Side-chain swaps in a minibinder against a DUF4283 protein

The target was a DUF4283 domain-containing protein from Fagaceae.

Target sequence: MEKNSLVNTGLVGKLLSDRVINKNVIKAIILKAWRTSKSVQIVDLKENIFFFKFACEGDKKRILELGPWNIEGFPLILKRWHQNLSIEDMDFSSIPIWI

Starting binder: MKRIEISTSDLKIFNKLLKELKKENGDFKRLSDKEILSKLVKIAEKNDLKDFSPPVRSAFEEAARSLRSGSSSSSSSRSSRFLRFFIRYLFRLQ

Backbone model:
Amino acid sequence: MEKNSLVNTGLVGKLLSDRVINKNVIKAIILKAWRTSKSVQIVDLKENIFFFKFACEGDKKRILELGPWNIEGFPLILKRWHQNLSIEDMDFSSIPIWI
Amino acid sequence: MKRIEISTSDLKIFNKLLKELKKENGDFKRLSDKEILSKLVKIAEKNDLKDFSPPVRSAFEEAARSLRSGSSSSSSSRSSRFLRFFIRYLFRLQ
């Protein structure tokens, strides 16, 4: 019985900055703003694109639902990651909100 | 609820509005959330509404009308959700 519970507790985020920002500084600011219940691992993917690994689904869901985020005056766009998704094909030009 | 798309340029305009507010109201910490919102809407109406994507422009215009009238209607509920998102995005304060 192949029930792969894909433990996909990650989000891909793009910081829309036109300036180079110290990566460790911006990561610290993001984590402070998020105030997740458990730690978040951050993996660098590309310039201004990060993979955020959450320790629990609750933190991931909250951070995604409260997005997009305003980080130091730059938008941070968050998208769900799926196992068949190419980072190169991800569209960070917009994000849905419900009003 | 209605789903709309917020473009990256829309978000950058939101950030610009906050910068303009800070320039014009250096002591804005004393203002209530409603006063801050009213001022941000006025700044947008003067300078930036045409630059928003059509769905965001429409949502912003509807919210502006709701703030002036104070009436409760289905558009007022949508306006409240939009304004809550707008304030949360800009300030992130809980």
């Amino acid at each position: 019985m192949e029930k792969n519970s894909l433990v996909n507790t990650g989000l891909v985020g793009k910081l829309l900055s036109d300036r180079v920002i110290n990566k460790n500084v911006i990561k610290a600011i993001i984590l402070k703003a998020w105030r997740t219940s458990k730690s978040v691992q951050i993996v660098d993917l590309k310039e201004n694109i990060f993979f955020f690994k959450f320790a629990c689904e609750g933190d991931k869901k909250r951070i995604l639902e409260l997005g997009p985020w305003n980080i130091e005056g730059f938008p941070l766009i968050l998208k769900r990651w799926h196992q068949n998704l190419s980072i190169e094909d991800m569209d960070f030009s917009s994000i849905p909100i419900w009003i | 609820m209605k789903r709309i798309e917020i473009s990256t340029s829309d978000l950058k305009i939101f950030n610009k509005l906050l910068k303009e507010l800070k320039k014009e109201n250096g002591d804005f910490k004393r203002l209530s959330d409603k006063e801050i919102l009213s001022k941000l809407v006025k700044i947008a109406e003067k300078n930036d509404l045409k630059d928003f994507s059509p769905p965001v422009r429409s949502a912003f215009e509807e919210a502006a009308r709701s703030l002036r009238s104070g009436s409760s209607s289905s558009s007022s509920s949508r306006s409240s959700r939009f304004l809550r998102f707008f304030i949360r995005y800009l300030f992130r304060l809980q």

All structures and binding effects here were computed, and would need experiments to confirm them.

Trial 1. The starting binder, the first reference, received Met1Ala, Lys12Asn, Tyr89His and Leu90Ala. Its helical Tyr89 had rested against target Pro68, Trp69 and Asn70, and its Leu90 backbone had hydrogen-bonded to that asparagine. The result was a large predicted loss. No reliable complex emerged, perhaps partly because histidine offered less aromatic surface.

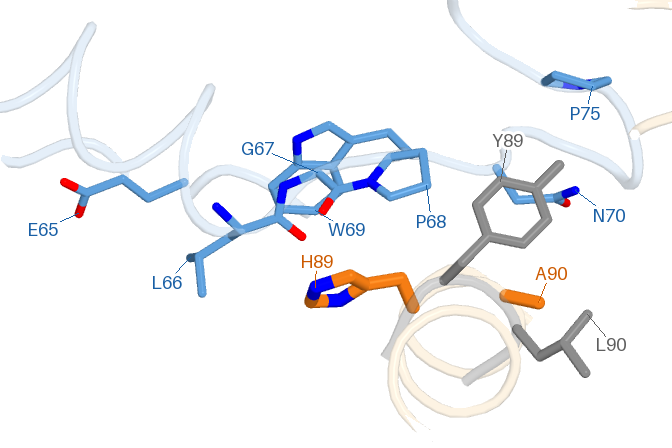
Tyr89His and Leu90Ala near target Pro68, Trp69 and Asn70, with old side chains gray, new ones orange and target residues blue. These views use one predicted model apiece and draw its polar contacts as dashes; the discussion ignores those that don't recur across predictions.

Trial 2. The swaps were Glu5Leu, Thr8Asp, Lys12Gly and Arg81Leu. Binder Glu5, Thr8 and Arg81 had hydrogen-bonded to target Ser94, Ser93 and Ile99, respectively. A large predicted loss followed, with the binder's placement uncertain. Leucine cannot make side-chain hydrogen bonds, and glycine may have loosened the first helix.

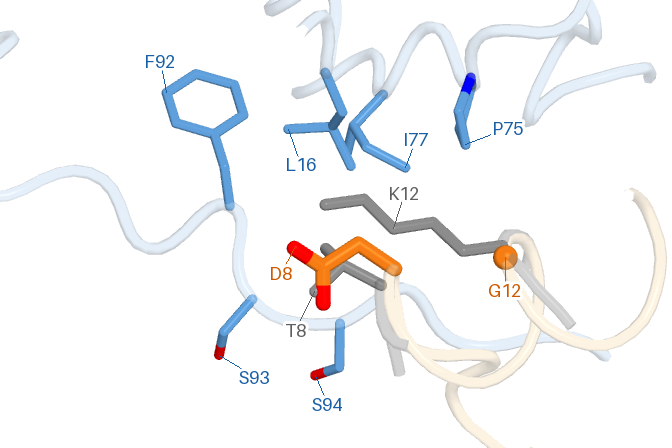
Thr8Asp and Lys12Gly, overlaid on the reference pose, near target Leu16 and Ser93.

Trial 3. Lys2Ile, Arg3Gly, Thr8Val and Leu11Trp came together. Binder Arg3 had lain against target Pro96 and Trp98, and binder Leu11 against target Pro68 and Pro75. The predicted loss was large. Docking was unresolved; glycine may have made the strand too flexible, or tryptophan crowded the prolines.

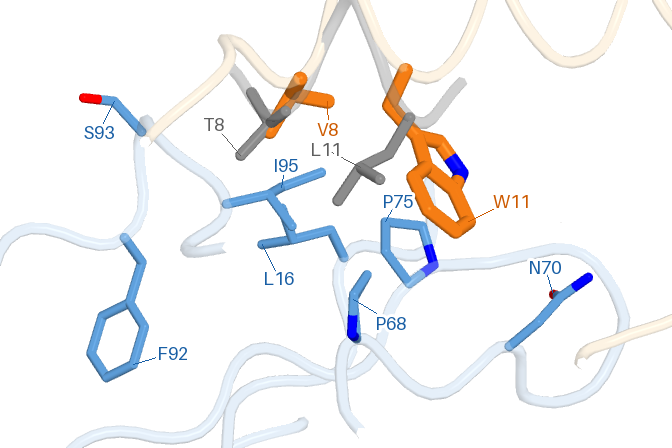
Thr8Val and Leu11Trp near target Leu16, Pro68 and Pro75.

Trial 4. Met1Val, Ile6Val, Phe82Val and Arg92Val replaced residues touching target Trp98, Ile97, Ile99 and Trp69, respectively. They brought a large predicted loss. Those contacts survived, but binder position 1 let go of target Ile99, and binder Leu11 of target Pro68. The shorter valines probably filled the interface less well.

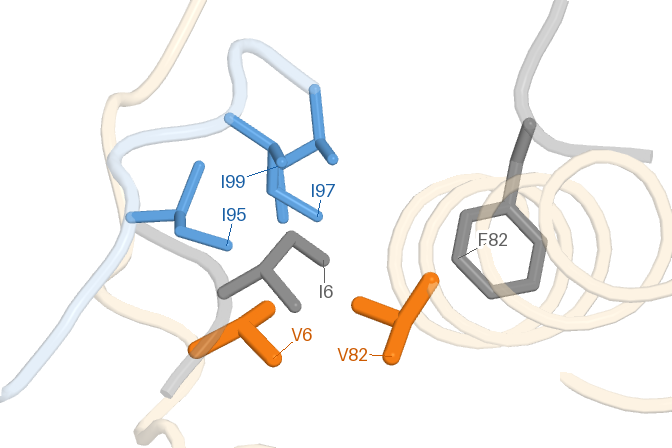
Ile6Val and Phe82Val beside target Ile95, Ile97 and Ile99.

Trial 5. This trial combined Ser7Leu, Phe82Ile, Tyr89His and Arg92Tyr. Binder Tyr89 and Arg92 had both contacted target Trp69. The outcome was a large predicted loss. Binder His89 shifted to target Leu66 and binder Tyr92 found no stable partner, suggesting that the fourth helix had lost an anchor.

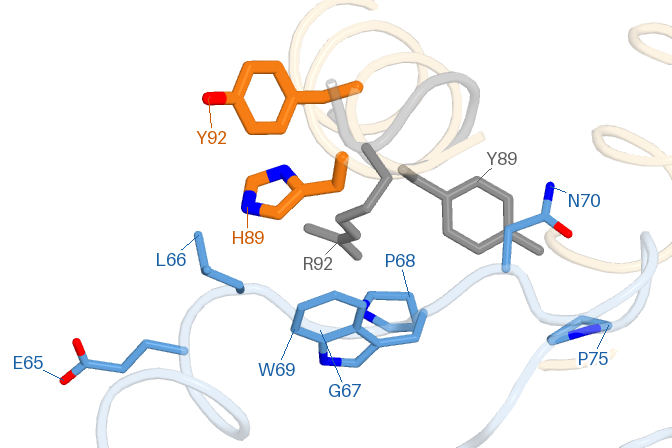
Tyr89His and Arg92Tyr around target Leu66 and Trp69.

Trial 6. The binder took Glu5Lys, Ile6Met, Arg88His and Gln94Asn. Its Ile6 had touched target Ile97, and its Arg88 had hydrogen-bonded to the backbone of target Leu66. There was a large predicted loss and no dependable pose. Methionine may have supported the strand less well than branched isoleucine, and histidine lacks arginine's reach.

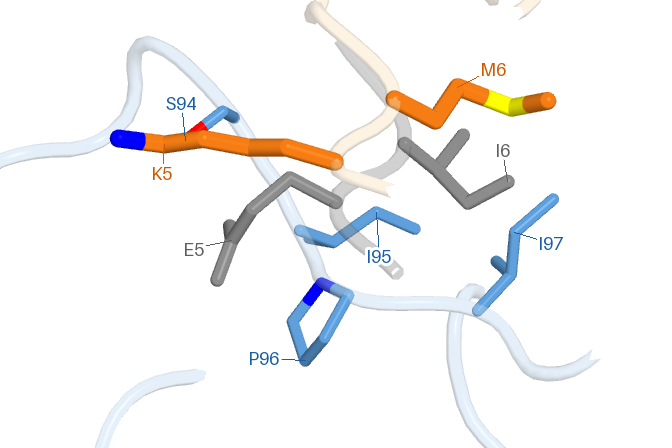
Ile6Met and Glu5Lys along target Ser94 to Ile97.

Trial 7. Next came Lys2Ile, Val56Ile, Arg78Ile and Arg92Gln. Binder Arg78 had leaned on target Ile99, and binder Arg92 on target Trp69. The set gave a predicted loss. Glutamine kept the tryptophan contact, but binder Ile78 only grazed its partner, possibly because it was shorter.

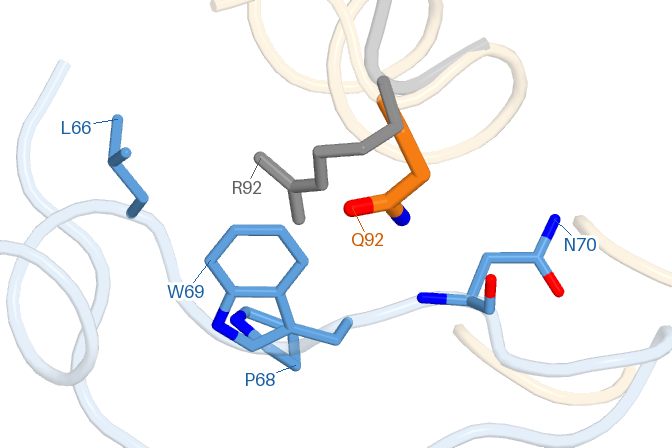
Arg92Gln beside target Leu66 and Trp69.

Trial 8. The swaps were Lys2Ile, Glu5Met, Lys34Val and Leu93Asn. Binder Lys2 had paired backbones with target Ile99, and binder Glu5 had hydrogen-bonded to target Ser94; the other two had no lasting contacts. A predicted gain made this the reference. Binder Ile2 added packing against target Ile99, while binder Met5 lay along target Ser94, Ile95 and Pro96. Binder Asn93 reached target Ala33 and hydrogen-bonded to the backbone of target Asn70. Either the nonpolar cover along the strand or the new polar anchor could have helped.

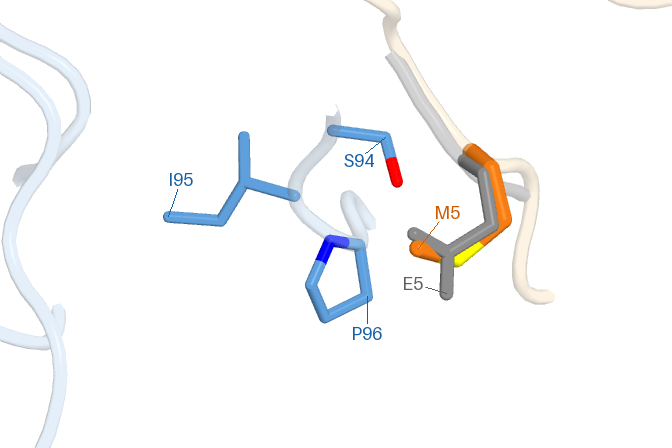
Glu5Met alongside target Ser94, Ile95 and Pro96.

Trial 9. The new reference received Ile4Ser, Ile6Leu, Arg81Gln and Arg92Phe. Its Ile4 had packed against target Ile97 and Ile99, and its Arg92 now hydrogen-bonded to the backbones of target Leu66 and Pro68. A large predicted loss resulted. Strand pairing persisted, but serine gave up packing on target Ile97 and phenylalanine could not make arginine's bonds, both plausible costs.

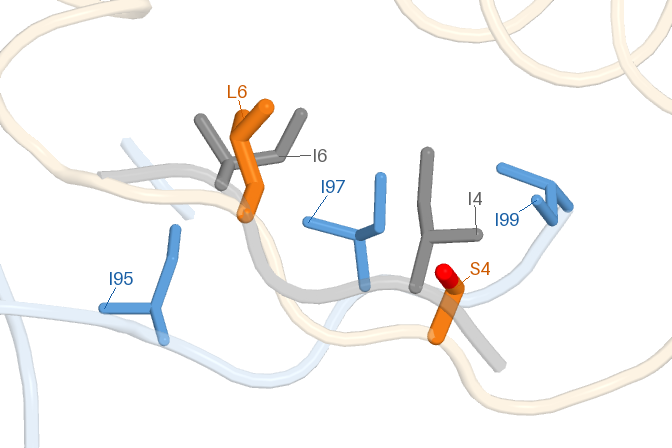
Ile4Ser and Ile6Leu opposite target Ile95, Ile97 and Ile99.

Trial 10. Met1Ser, Thr8Ala, Lys12Leu and Phe85Trp were applied together. Binder Lys12 had only brushed target Leu16 and Pro75, while binder Phe85 had sat against target Pro68 and Ile97. This was a predicted gain, and all four swaps entered the reference. Leucine settled onto both of lysine's neighbours, and tryptophan extended to target Ile99. Binder Ala8 kept its backbone bond to target Ser93, while binder Ser1 made little contact. Better hydrophobic coverage probably outweighed what the smaller residues surrendered.

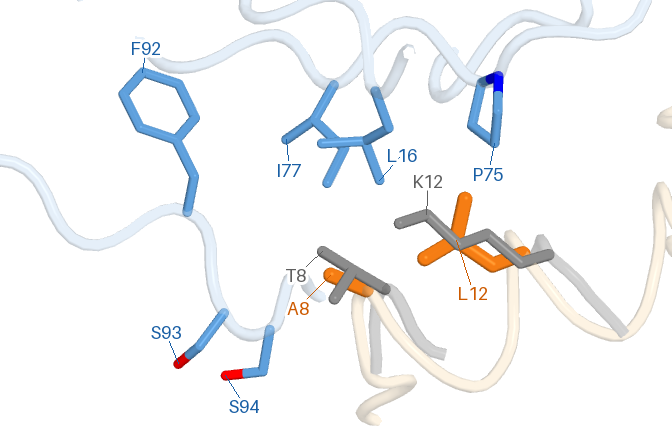
Thr8Ala and Lys12Leu near target Leu16, Pro75 and Ser93.

Trial 11. This trial introduced Ser1Asp, Ile2Trp, Leu12Phe and Arg92Glu. Binder Ile2 had packed against target Ile99, and binder Leu12 against target Leu16 and Pro75. The predicted loss was large. Tryptophan kept only the backbone pairing, phenylalanine moved to target Asp18, and glutamate disengaged. The rings may have fitted poorly, and a carboxylate cannot donate hydrogen bonds to backbone carbonyls.

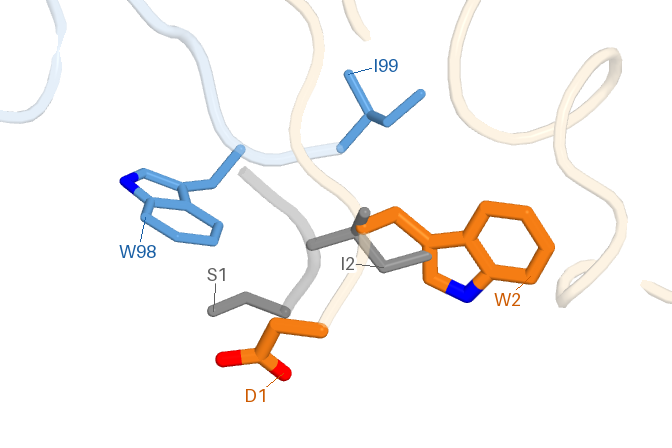
Ile2Trp and Ser1Asp beside target Trp98 and Ile99.

Trial 12. The binder took Met5Trp, Asn15Trp, Arg81Asn and Arg92Phe. Its Asn15, on the first helix, had hydrogen-bonded to target Asn70 and the backbone of target Gly73. A large predicted loss came with no trustworthy pose. Putting bulky rings in place of polar anchors was a likely contributor.

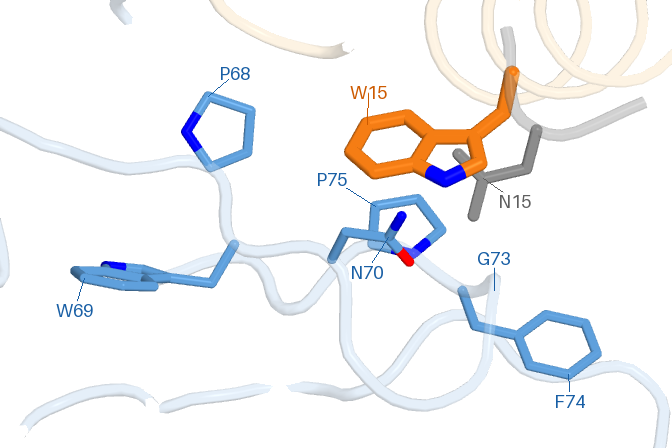
Asn15Trp near target Asn70, Gly73 and Pro75.

Trial 13. Ser7Asp, Ala8Val, Leu11Phe and Phe82Trp followed. Binder Leu11 had nestled among target Pro68, Pro75 and Ile77. The swaps produced a large predicted loss. Phenylalanine additionally reached target Ile95 and valine touched target Leu16, but binder Leu12 lost that leucine and binder Asn15 its bond to target Asn70. Extra bulk may have displaced these neighbours.

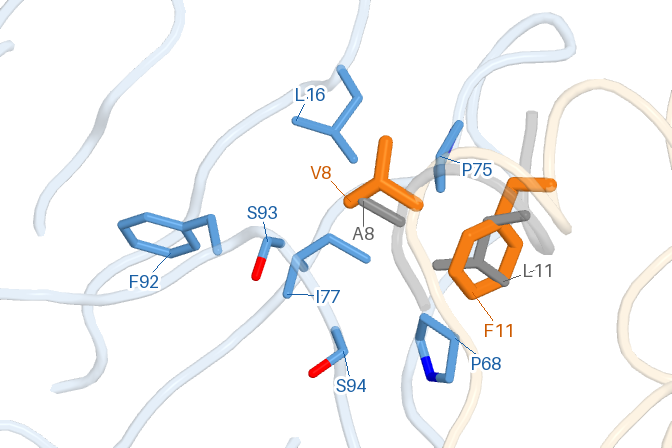
Ala8Val and Leu11Phe among target Leu16, Pro75 and Ile77.

Trial 14. The swaps were Ala8Gly, Leu12Ser, Arg78Gly and Arg92His. Binder Ala8 had touched target Ser93, and binder Leu12 had covered target Leu16 and Pro75. A predicted loss resulted. Binder Gly8 retained only its backbone bond, serine scarcely reached the patch, and histidine had no steady partner. Reduced packing and more flexible helices could both have contributed.

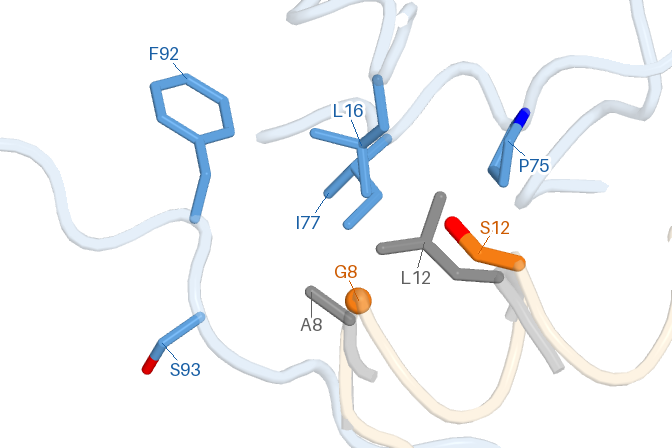
Ala8Gly and Leu12Ser near target Leu16, Pro75 and Ser93.

Trial 15. Arg3Leu, Ser7Gly, Leu18Ile and Arg78Gln were combined. Binder Arg3 had contacted target Pro96 and Trp98; the others were peripheral. The variant showed a large predicted loss. Leucine preserved both contacts, although binder Leu90 lost its backbone bond to target Asn70. The contacts did not explain so large an effect.

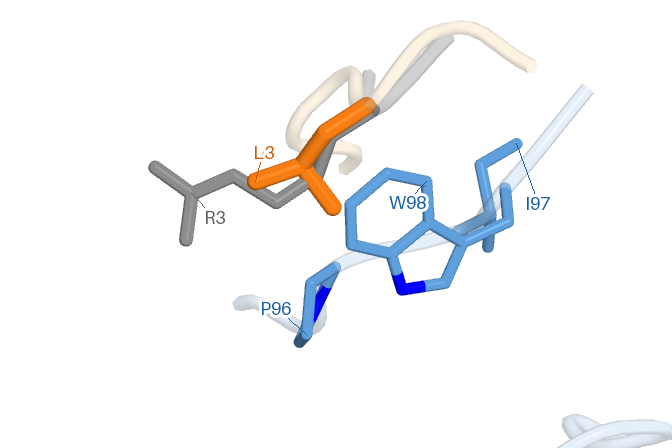
Arg3Leu beside target Pro96 and Trp98.

Trial 16. The reference received Ile4Leu, Leu18Phe, Leu90Tyr and Arg92Lys. Its Ile4 had touched target Ile97 and Ile99, and its Leu90 backbone had bonded to target Asn70. The outcome was a large predicted loss. Binder Tyr90 took over target Pro68 and Trp69 from binder Tyr89, while binder positions 4 and 6 stopped packing against target Ile97. The helix and strand had apparently shifted.

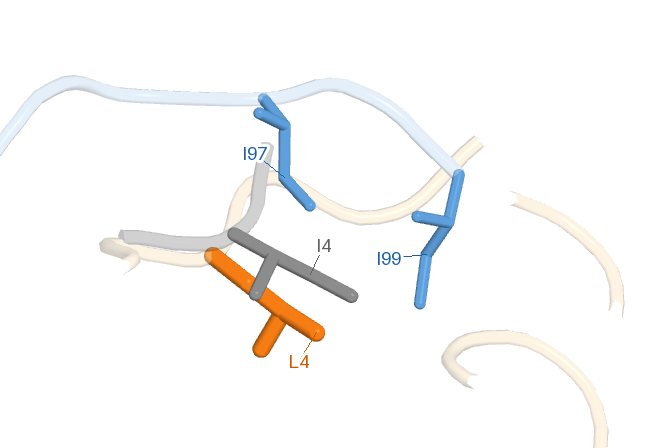
Ile4Leu opposite target Ile97 and Ile99.

Trial 17. Arg3His, Ile4Val, Ile6Phe and Tyr89Met came next. The two binder isoleucines had together covered target Ile95, Ile97 and Ile99. The predicted loss was large, and the binder could not be placed with confidence. Reshaping the strand's hydrophobic face may have spoiled its fit.

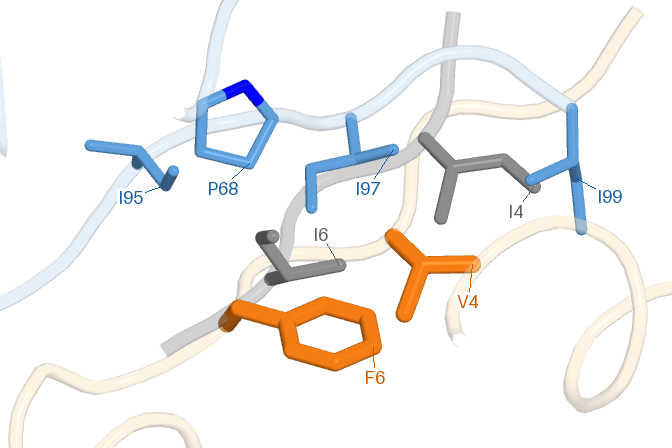
Ile6Phe and Ile4Val near target Ile95, Ile97 and Ile99.

Trial 18. This trial made Leu12Ile, Leu18Ile, Phe82Asn and Arg88Gln. Binder Leu12 had met target Leu16 and Pro75, and binder Phe82 had met target Ile97. A large predicted loss followed. Binder Ile12 held its contacts, but asparagine disengaged and binder Arg81 released target Ile99. Losing the phenyl ring may have unsettled the fourth helix.

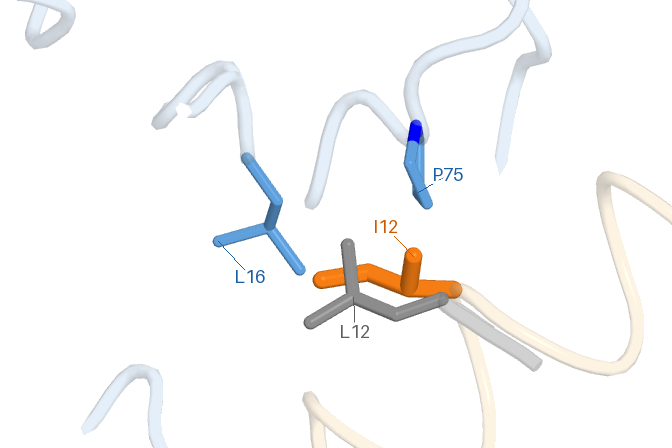
Leu12Ile beside target Leu16 and Pro75.

Trial 19. The swaps were Ile4Val, Leu12Lys, Trp85Phe and Arg92Ala. Binder Trp85 had spanned target Pro68, Ile97 and Ile99, and binder Arg92 had held target Leu66, Pro68 and Trp69. They gave a predicted loss. Phenylalanine and lysine kept their predecessors' partners, so alanine's lack of contact and valine's lost packing on target Ile97 seemed likelier causes.

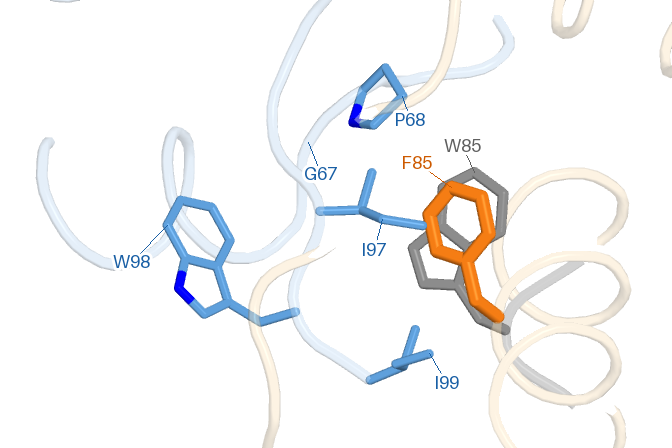
Trp85Phe near target Pro68, Ile97 and Ile99.

The best design came from trial 10, carrying Lys2Ile, Glu5Met, Lys34Val and Leu93Asn together with Met1Ser, Thr8Ala, Lys12Leu and Phe85Trp. It was a predicted gain over the start, with a confidently modelled interface.

Final binder: SIRIMISASDLLIFNKLLKELKKENGDFKRLSDVEILSKLVKIAEKNDLKDFSPPVRSAFEEAARSLRSGSSSSSSSRSSRFLRWFIRYLFRNQ

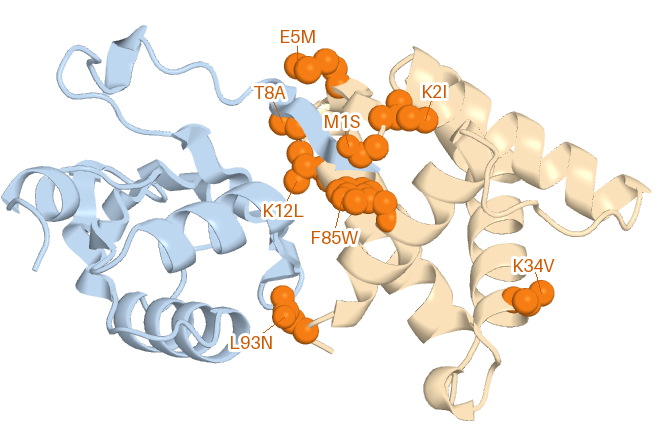
The final complex, with the target pale blue, the binder pale orange and side chains changed from the start as orange spheres.

Because swaps always came in groups, individual preferences remained inferences. The predictions favored a binder strand paired with target Ile95 to Ile99, bearing isoleucines at 2, 4 and 6, arginine at 3 and methionine at 5. On the first helix they favored alanine at 8, leucines at 11 and 12 over the patch around target Pro75, and asparagine at 15 for hydrogen bonding.

On the fourth helix, they favored aromatics at 82, 85 and 89 against the surface around target Ile97 and Pro68, with binder Arg81, Arg92 and the adjoining Asn93 bonding to the target backbone. The changes to avoid, on these predictions, were bulky rings at binder positions 11, 12 or 15 and replacement of binder Ile4, Ile6, Phe82, Tyr89 or Arg92, all of which appeared only in predicted losses.